Fitting a nanobody to a polar patch on an HhH-GPD domain protein

The chemical problem at this site was how to grip a surface of helices and loops that mixed serine hydroxyls, exposed backbone and charges of both signs with scattered hydrophobic side chains. Covering polar groups strips away their water, a cost that a binder has to repay. The target was an HhH-GPD domain-containing protein from a Candidatus Woesearchaeota archaeon, and the binder was a 112-residue nanobody. All structures and outcomes here were computed, and none was measured.

Target sequence: MSLLNSIYDVLLRSFGSQGWWPILSRAGQRGFDSKGYHKGAYDCLDEDDLFEVCIGAILTQNTSWKNVERALAVLRDEGLLSIERIASASESDIGRAIRSAGYYNQKAKKLKAFARSVLDEYGSLSSLFSSKNAREFLLSIWGIGPETADSMLLYAGGWPVFVVDAYTKRICSRLGICSSKASYDELQSMFHSAIERRPSIYNEYHALLVRLAKSYCVKGVPDCKSCPLSDVCSFNRSKH

Starting nanobody: EVQLVESGGGLVQAGGSLRLSCVASGIDIEDYPVAWYRQPPGNERDWVATISEFRKLYADSVKGRFTVSRDNAKNTLYLQMNSLEPEDTATYYCWDMLLDIWGQGTLVTVSS

Backbone model:
């Protein structure tokens, strides 16, 4: 069993299932909790649900999820929470609705660019996520980088692609299993090689790493004494 | 080696039904996304439906008429096609997204 598999098992036992990506439009419905987190209900998503996940991935750039929740609620209340409505709405109206997410002028442009590009090329998110060119297409859209594209592919499209973020890089570097200068692709390939390529595993693993990074393996001085990975971590071992 | 083999095609009258199969070997089809595509005569391949661990997705033209499913014990994917129309006439292909591997195809002809 690889170190990466052992880490997954430890984190899952320590934190439990995270149930990402939350879908606020489904909150309180069968299979979804009051904040839209889910276990076992993820496969009942329609086009508007897929769209909410995708724009959530754009909106969460450089802001808290709580701020994104407010933005999504306003978009829903104003009837803008669909790909067709965002594609046709003015950037000003979109920006006003998503103000709580910060960078709202840029994000309004990104949302509209995303929506129009998908409609023009594929006609729907279901068609996009069923194309072998989906990742290349998403990366070609202004404002969408690898982390955002892979979040859409994994959480909306159900693709078995691992999402790498700054938390992944910090944790893996401290664990001694990658360089602090490892590229996105190098880290992603490492997970793809070591971990069974299943969306359910990649979904939870990404979420568990984020939870670890926010609770213990923080950017400043980490709480290594309480960290569930303390026994296997090179960073912790080198301090003792 | 990884192989995908489609079967179940044939001639059917408009309004009829047909079930296509895609038998996989060399991979566990349960774990990987697999899509159905179709190629109408003289045209490019069009996406039909996709199944993965968490998703069943359908092209608008087949939504409500076609159902994708799988039998893990037989490592087999199915496409149940109901209310068939002459426009559904095509060679149907099974495609593994992860490995970018296609089957040989099975011909479906819908007569009016």
């Amino acid at each position: 069993m690889s170190l990466l598999n052992s880490i997954y098992d430890v984190l899952l036992r320590s934190f439990g299932s995270q149930g990402w990506w939350p879908i606020l439009s489904r909150a309180g419905q069968r299979g979804f909790d009051s904040k839209g987190y889910h276990k076992g209900a993820y496969d009942c998503l329609d086009e508007d649900d897929l769209f909410e996940v995708c724009i959530g991935a754009i909106l969460t750039q450089n802001t808290s999820w709580k701020n994104v929740e407010r933005a999504l609620a306003v978009l829903r209340d104003e009837g803008l929470l669909s790909i067709e409505r965002i594609a046709s709405a003015s950037e000003s109206d979109i920006g006003r609705a998503i103000r709580s997410a910060g960078y709202y002028n840029q994000k309004a442009k990104k949302l509209k660019a995303f929506a129009r590009s998908v409609l023009d090329e594929y006609g729907s998110l279901s068609s996009l996520f069923s194309s072998k060119n989906a990742r290349e297409f998403l990366l070609s859209i202004w404002g969408i980088g690898p982390e955002t594209a892979d979040s859409m592919l994994l959480y909306a499209g159900g693709w078995p692609v691992f999402v790498v973020d700054a938390y992944t890089k910090r944790i893996c570097s401290r664990l001694g299993i990658c360089s602090s200068k490892a590229s996105y692709d190098e880290l992603q390939s490492m997970f793809h090689s070591a971990i069974e390529r299943r969306p359910s595993i990649y979904n939870e693993y990404h979420a568990l790493l984020v939870r670890l990074a926010k609770s213990y393996c923080v950017k400043g001085v980490p709480d290594c004494k309480s960290c569930p990975l303390s026994d296997v971590c090179s960073f912790n071992r080198s301090k003792h | 080696e990884v192989q995908l083999v489609e079967s179940g095609g044939g001639l059917v009258q408009a309004g009829g039904s047909l079930r296509l199969s895609c038998v996989a070997s060399g991979i566990d089809i349960e774990d990987y996304p697999v899509a159905w595509y179709r190629q109408p005569p003289g045209n490019e391949r069009d996406w039909v439906a996709t199944i993965s661990e968490f998703r069943k997705l359908y092209a608008d033209s087949v939504k409500g008429r076609f159902t994708v499913s799988r039998d893990n014990a037989k490592n087999t994917l199915y496409l149940q096609m109901n209310s068939l129309e002459p426009e559904d006439t095509a060679t149907y292909y099974c495609w593994d997204m992860l490995l970018d591997i296609w089957g040989q195809g099975t011909l479906v002809t819908v007569s009016s």

Numbering runs sequentially along each chain and follows no antibody scheme. Each trial was compared with the parent, meaning the best design up to that point.

Trial 1 was Tyr32His/Glu53Met. In CDR1, Tyr32 only grazed target Arg197. In CDR2, Glu53 formed a salt bridge with target Arg198, lay against Pro199 and Ser200, and hydrogen-bonded to that serine's side chain and backbone. My read on the prediction was a probable loss in affinity. His32 found no steady partner, and Met53 kept only the packing against Ser200. Losing the glutamate's polar bonds was the likeliest cause, though neither mutation was tested alone.

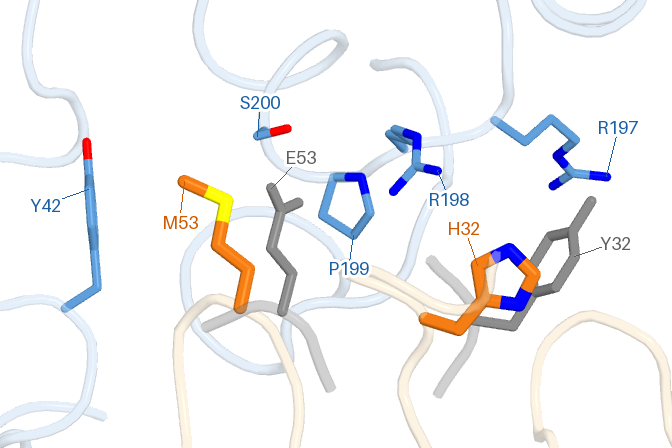
Tyr32His/Glu53Met near target Arg197, Arg198 and Ser200, with old side chains gray, new ones orange and target residues blue. In every panel, a dashed line is a polar contact in that particular model; the discussion ignores those that don't recur across predictions.

Trial 2, Asp31Glu/Glu53Met, replaced the same glutamate and lengthened Asp31, which sat near the like charge of target Glu196. This variant lost a great deal of predicted affinity. It could not be placed reliably on the target, so there were no contacts to interpret. Plausibly it gave up the salt bridge while retaining a repulsion.

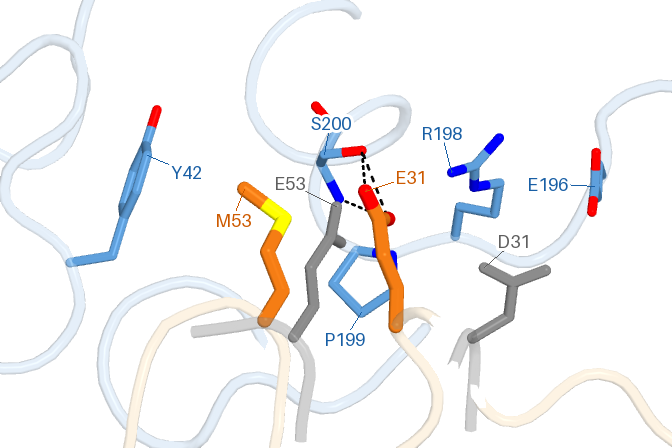
Asp31Glu/Glu53Met with target Glu196, Arg198 and Ser200.

Trial 3, Leu98Glu, changed a CDR3 residue that had no steady target contact. In silico, affinity was on par with the parent. Glu98 also went unpartnered, which probably explained the tolerance. Binder Tyr32 gained a hydrogen bond and packing with target Arg197, to no evident benefit.

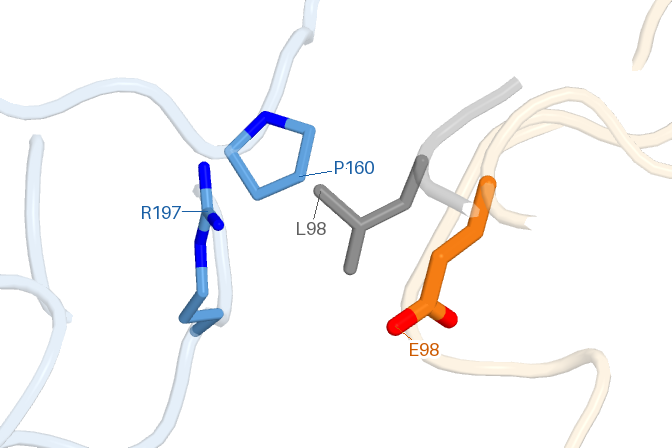
Leu98Glu with target Pro160 and Arg197.

Trial 4 was Ser52Arg/Arg55Glu, both in CDR2. Ser52 just brushed target Gly158, while Arg55 rested on target Tyr42 and Leu45 and hydrogen-bonded to the backbone of Tyr42, Tyr155 and Ala156. Relative to the parent, predicted binding deteriorated sharply, and no trustworthy complex emerged. Crowding at 52 or charge reversal at 55 could have been responsible. The starting design remained the parent.

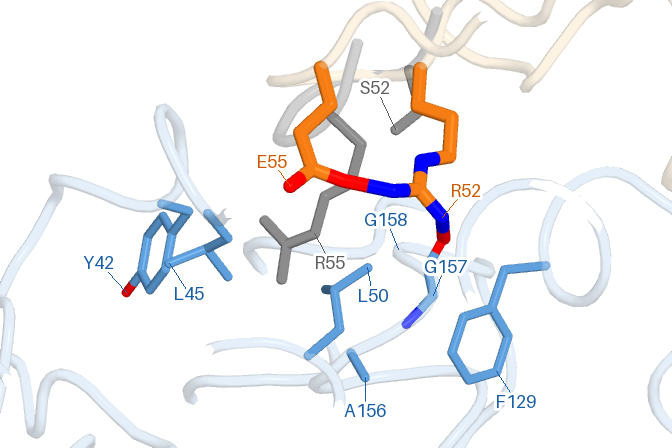
Ser52Arg/Arg55Glu with target Tyr42, Leu45, Ala156 and Gly158.

Trial 5, Asp31Thr, put a neutral residue in place of the aspartate near target Glu196. Modelled binding improved greatly, and the mutation was carried forward. Thr31 settled against target Arg198, and binder Glu53 added packing on the same arginine. Removing the repulsion probably let the loops sit more snugly around it.

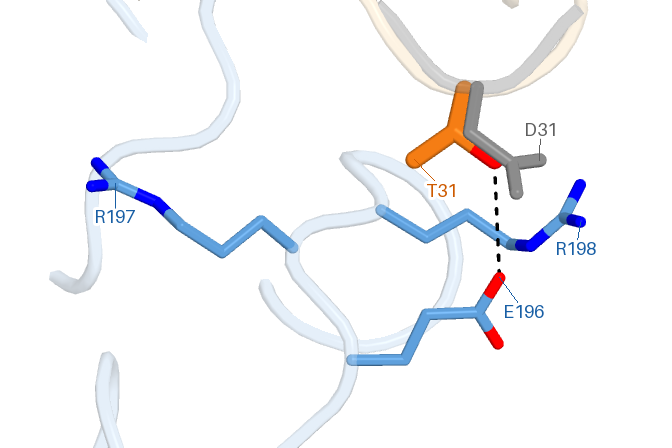
Asp31Thr with target Glu196, Arg197 and Arg198.

Trial 6, Phe54Ile, replaced a CDR2 ring that touched target Tyr42, Pro199 and Ser200. I read the prediction as a probable gain in affinity, and this became the parent. Ile54 contacted Tyr42, Gly158 and Pro199, and binder Ser52 gained a hydrogen bond to the Gly158 backbone. The smaller, branched hydrophobe may have allowed a closer approach.

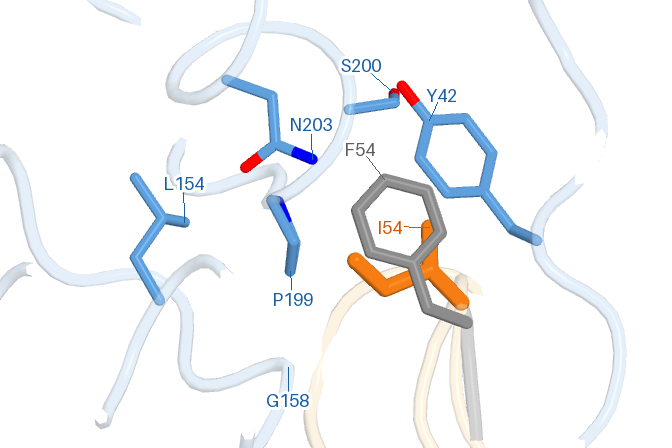
Phe54Ile with target Tyr42, Gly158, Pro199 and Ser200.

Trial 7, Glu53Ile/Ile54Ser, changed that isoleucine along with the glutamate bonded to target Arg198 and Ser200. The variant suffered a large loss of computed affinity and had no dependable bound arrangement. A hydrophobe could not reproduce the glutamate's bonds, and serine offered little packing surface, so either change could have contributed.

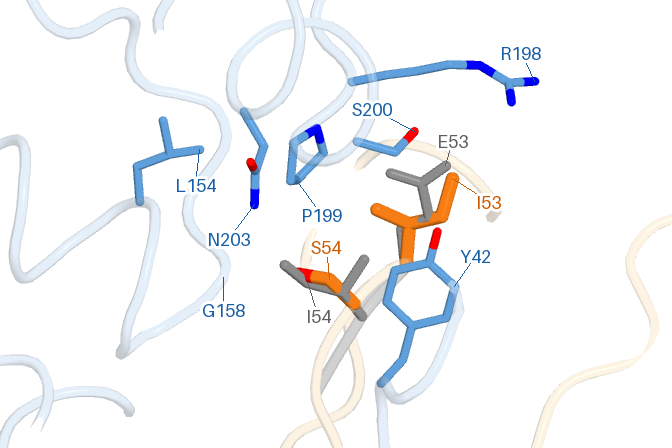
Glu53Ile/Ile54Ser with target Tyr42, Arg198, Pro199 and Ser200.

Trial 8, Leu57Phe, enlarged a CDR2 residue resting on target Ser126. In silico, affinity stayed level with the parent, and leucine was retained. The ring reached target Leu50, Phe129 and Gly157 as well as Ser126. The contacts did not explain why this broader footprint brought no gain.

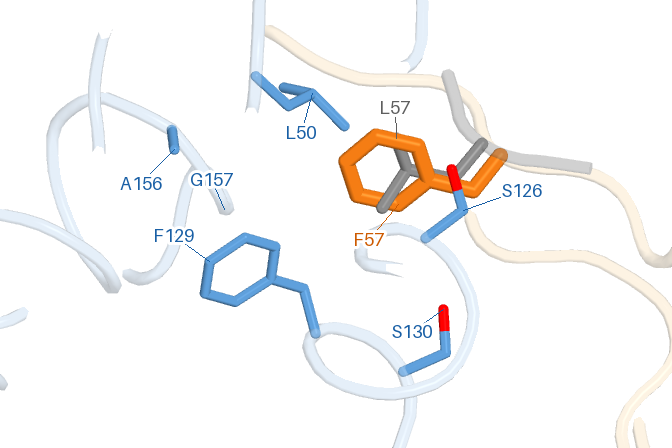
Leu57Phe with target Leu50, Ser126, Phe129 and Gly157.

Trial 9 was Arg55Asn/Leu57Asp. In this parent, Arg55 touched target Leu45 and bonded to the backbone of Tyr155 and Ala156, while Leu57 lay on target Ser126. Against the parent, predicted binding fell steeply. Asn55 still touched Leu45 but lost the backbone bonds, presumably for lack of reach, and the bond from binder Ser52 to target Gly158 also disappeared. Asp57 added a hydrogen bond to Ser126, although placing a charge there may have carried its own cost.

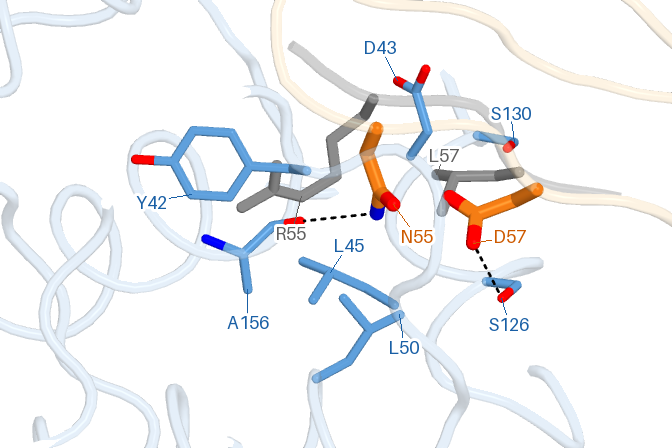
Arg55Asn/Leu57Asp with target Leu45, Ser126 and Ala156.

Trial 10, Ser52Thr, added a methyl group to the serine bonded to the backbone of target Gly158. Modelled binding remained comparable, so the parent stood. Thr52 preserved the bond and also packed against Gly158, suggesting that either small hydroxyl residue could serve.

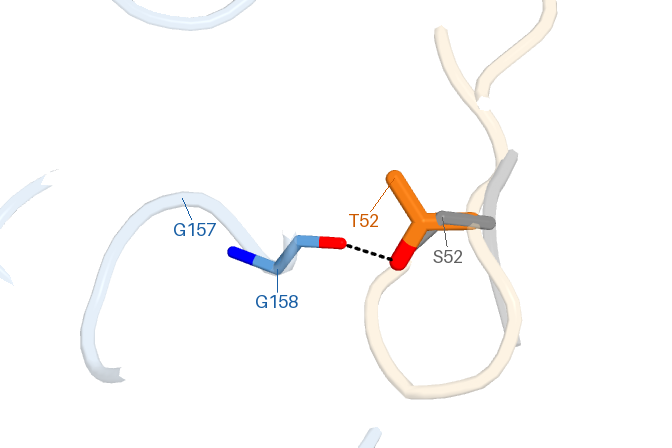
Ser52Thr with target Gly157 and Gly158.

Trial 11 was Thr31Ile/Arg55Ala. Thr31 lay against target Arg198, and Arg55 engaged target Leu45, Tyr155 and Ala156. My read on the model was a probable drop in affinity. Ile31 touched both Glu196 and Arg198, but Ala55 merely skimmed target Tyr42. Binder Ser52 lost its hydrogen bond, and Ile54 lost contact with target Pro199. That pattern pointed to the missing arginine without isolating it.

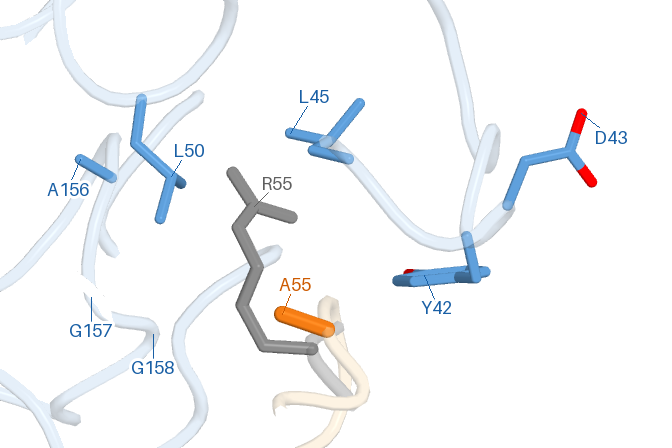
Arg55Ala with target Tyr42, Leu45 and Ala156.

Trial 12 was Arg55Glu alone, reversing the charge of the residue bonded to the backbone of target Tyr155 and Ala156. In silico, affinity declined far below the parent's. Glu55 lay against target Gly157 with neither bond, and binder Ser52 lost its bond too. The likely reason was that backbone carbonyls need hydrogen-bond donors, which arginine supplies and a carboxylate cannot.

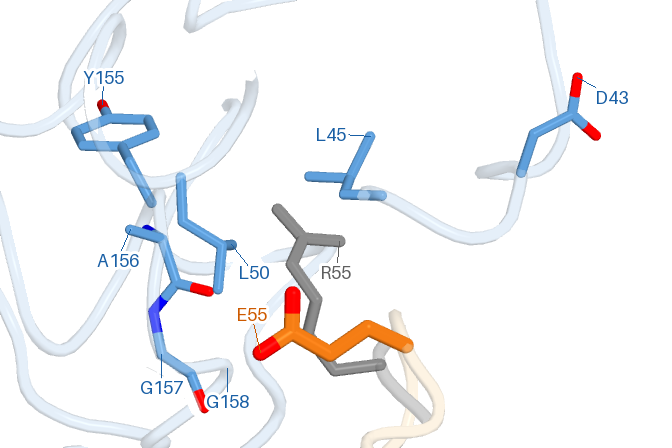
Arg55Glu with target Leu45, Tyr155, Ala156 and Gly157.

Trial 13, Ile54Asn/Arg55Leu, replaced the same arginine and the isoleucine touching target Tyr42, Gly158 and Pro199. Relative to the parent, computed binding deteriorated. Asn54 made a backbone-to-backbone hydrogen bond with Tyr42, Leu55 met target Gly157, and binder Lys56 reached target Asp43. These contacts seemingly made up for only part of the lost packing and hydrogen bonds.

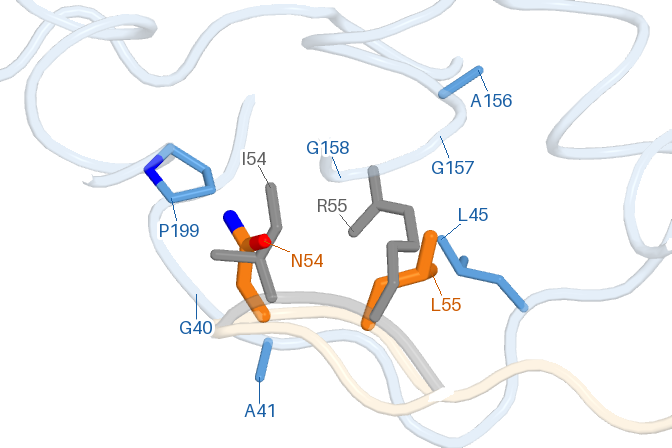
Ile54Asn/Arg55Leu with target Leu45, Gly157, Gly158 and Pro199.

Trial 14, Ile54Gly, removed the side chain seated among target Tyr42, Gly158 and Pro199. Predicted binding deteriorated severely. Gly54 made only glancing contact with target Tyr42 and Asp43. Set beside the phenylalanine and isoleucine results, this suggested a need for moderate hydrophobic bulk, though glycine may also have loosened the loop.

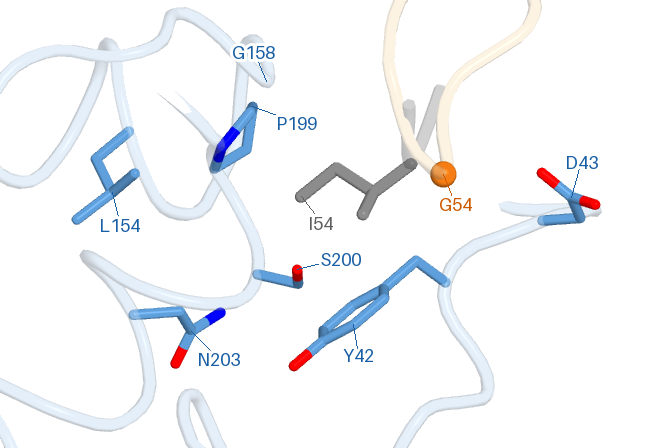
Ile54Gly with target Tyr42, Asp43, Gly158 and Pro199.

Trial 15 was Thr31Tyr/Tyr32Asn. Thr31 rested on target Arg198, and Tyr32 had no stable partner. The variant gained predicted affinity, and both mutations were kept. Tyr31 stayed on Arg198, while Asn32 made no steady contact. Binder Ile54 picked up target Ser200, Leu98 picked up target Arg197, and binder Asp28 no longer sat near the like charge of Glu196. On the other hand, binder Glu30 lost a salt bridge to Arg198, and Ser52 lost its hydrogen bond. An aromatic ring against arginine is often favorable, but neither mutation could be credited separately.

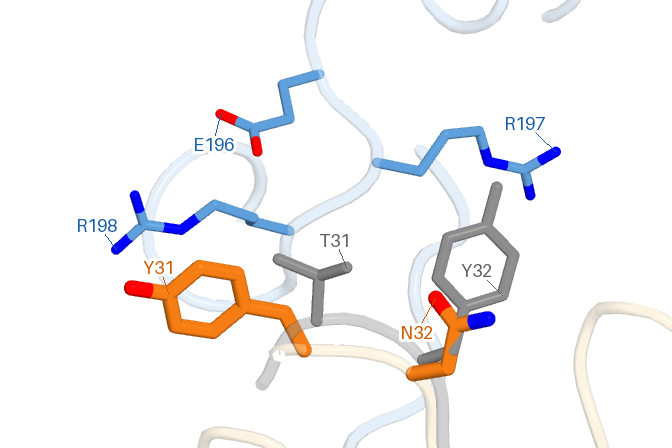
Thr31Tyr/Tyr32Asn with target Glu196, Arg197 and Arg198.

The best design overall carried Asp31Tyr/Tyr32Asn/Phe54Ile relative to the start. It was predicted to bind far better, and its interface was modelled with confidence.

Final nanobody: EVQLVESGGGLVQAGGSLRLSCVASGIDIEYNPVAWYRQPPGNERDWVATISEIRKLYADSVKGRFTVSRDNAKNTLYLQMNSLEPEDTATYYCWDMLLDIWGQGTLVTVSS

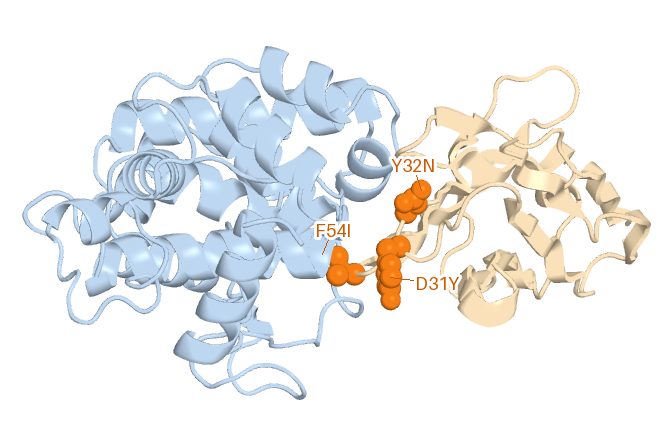
The whole final complex, with the target pale blue, the binder pale orange and the side chains of Tyr31, Asn32 and Ile54 as orange spheres.

For this target, the predictions favored an interface built around three neighboring CDR2 residues. They preferred glutamate at 53 to pair with target Arg198 and Ser200, a medium-sized hydrophobe at 54 against target Tyr42, Gly158 and Pro199, and arginine at 55 to donate hydrogen bonds to the target backbone at Tyr155 and Ala156. In CDR1, they favored an uncharged residue at 31 that could lie along Arg198.

Other contacts in the final model came from positions that were never varied. Binder Tyr37, Trp47 and Thr50 hydrogen-bonded to target Ser130, Met97 touched target Trp159, and Trp95 and Asp100 engaged target Lys132. Threonine at 52, phenylalanine at 57 and glutamate at 98 were tolerated without predicted benefit. The predictions argued against an acid at 31 or 55 and against glycine at 54. They also disfavored every variant that replaced Glu53 with a hydrophobe or Arg55 with a neutral residue, although each of those carried a second mutation.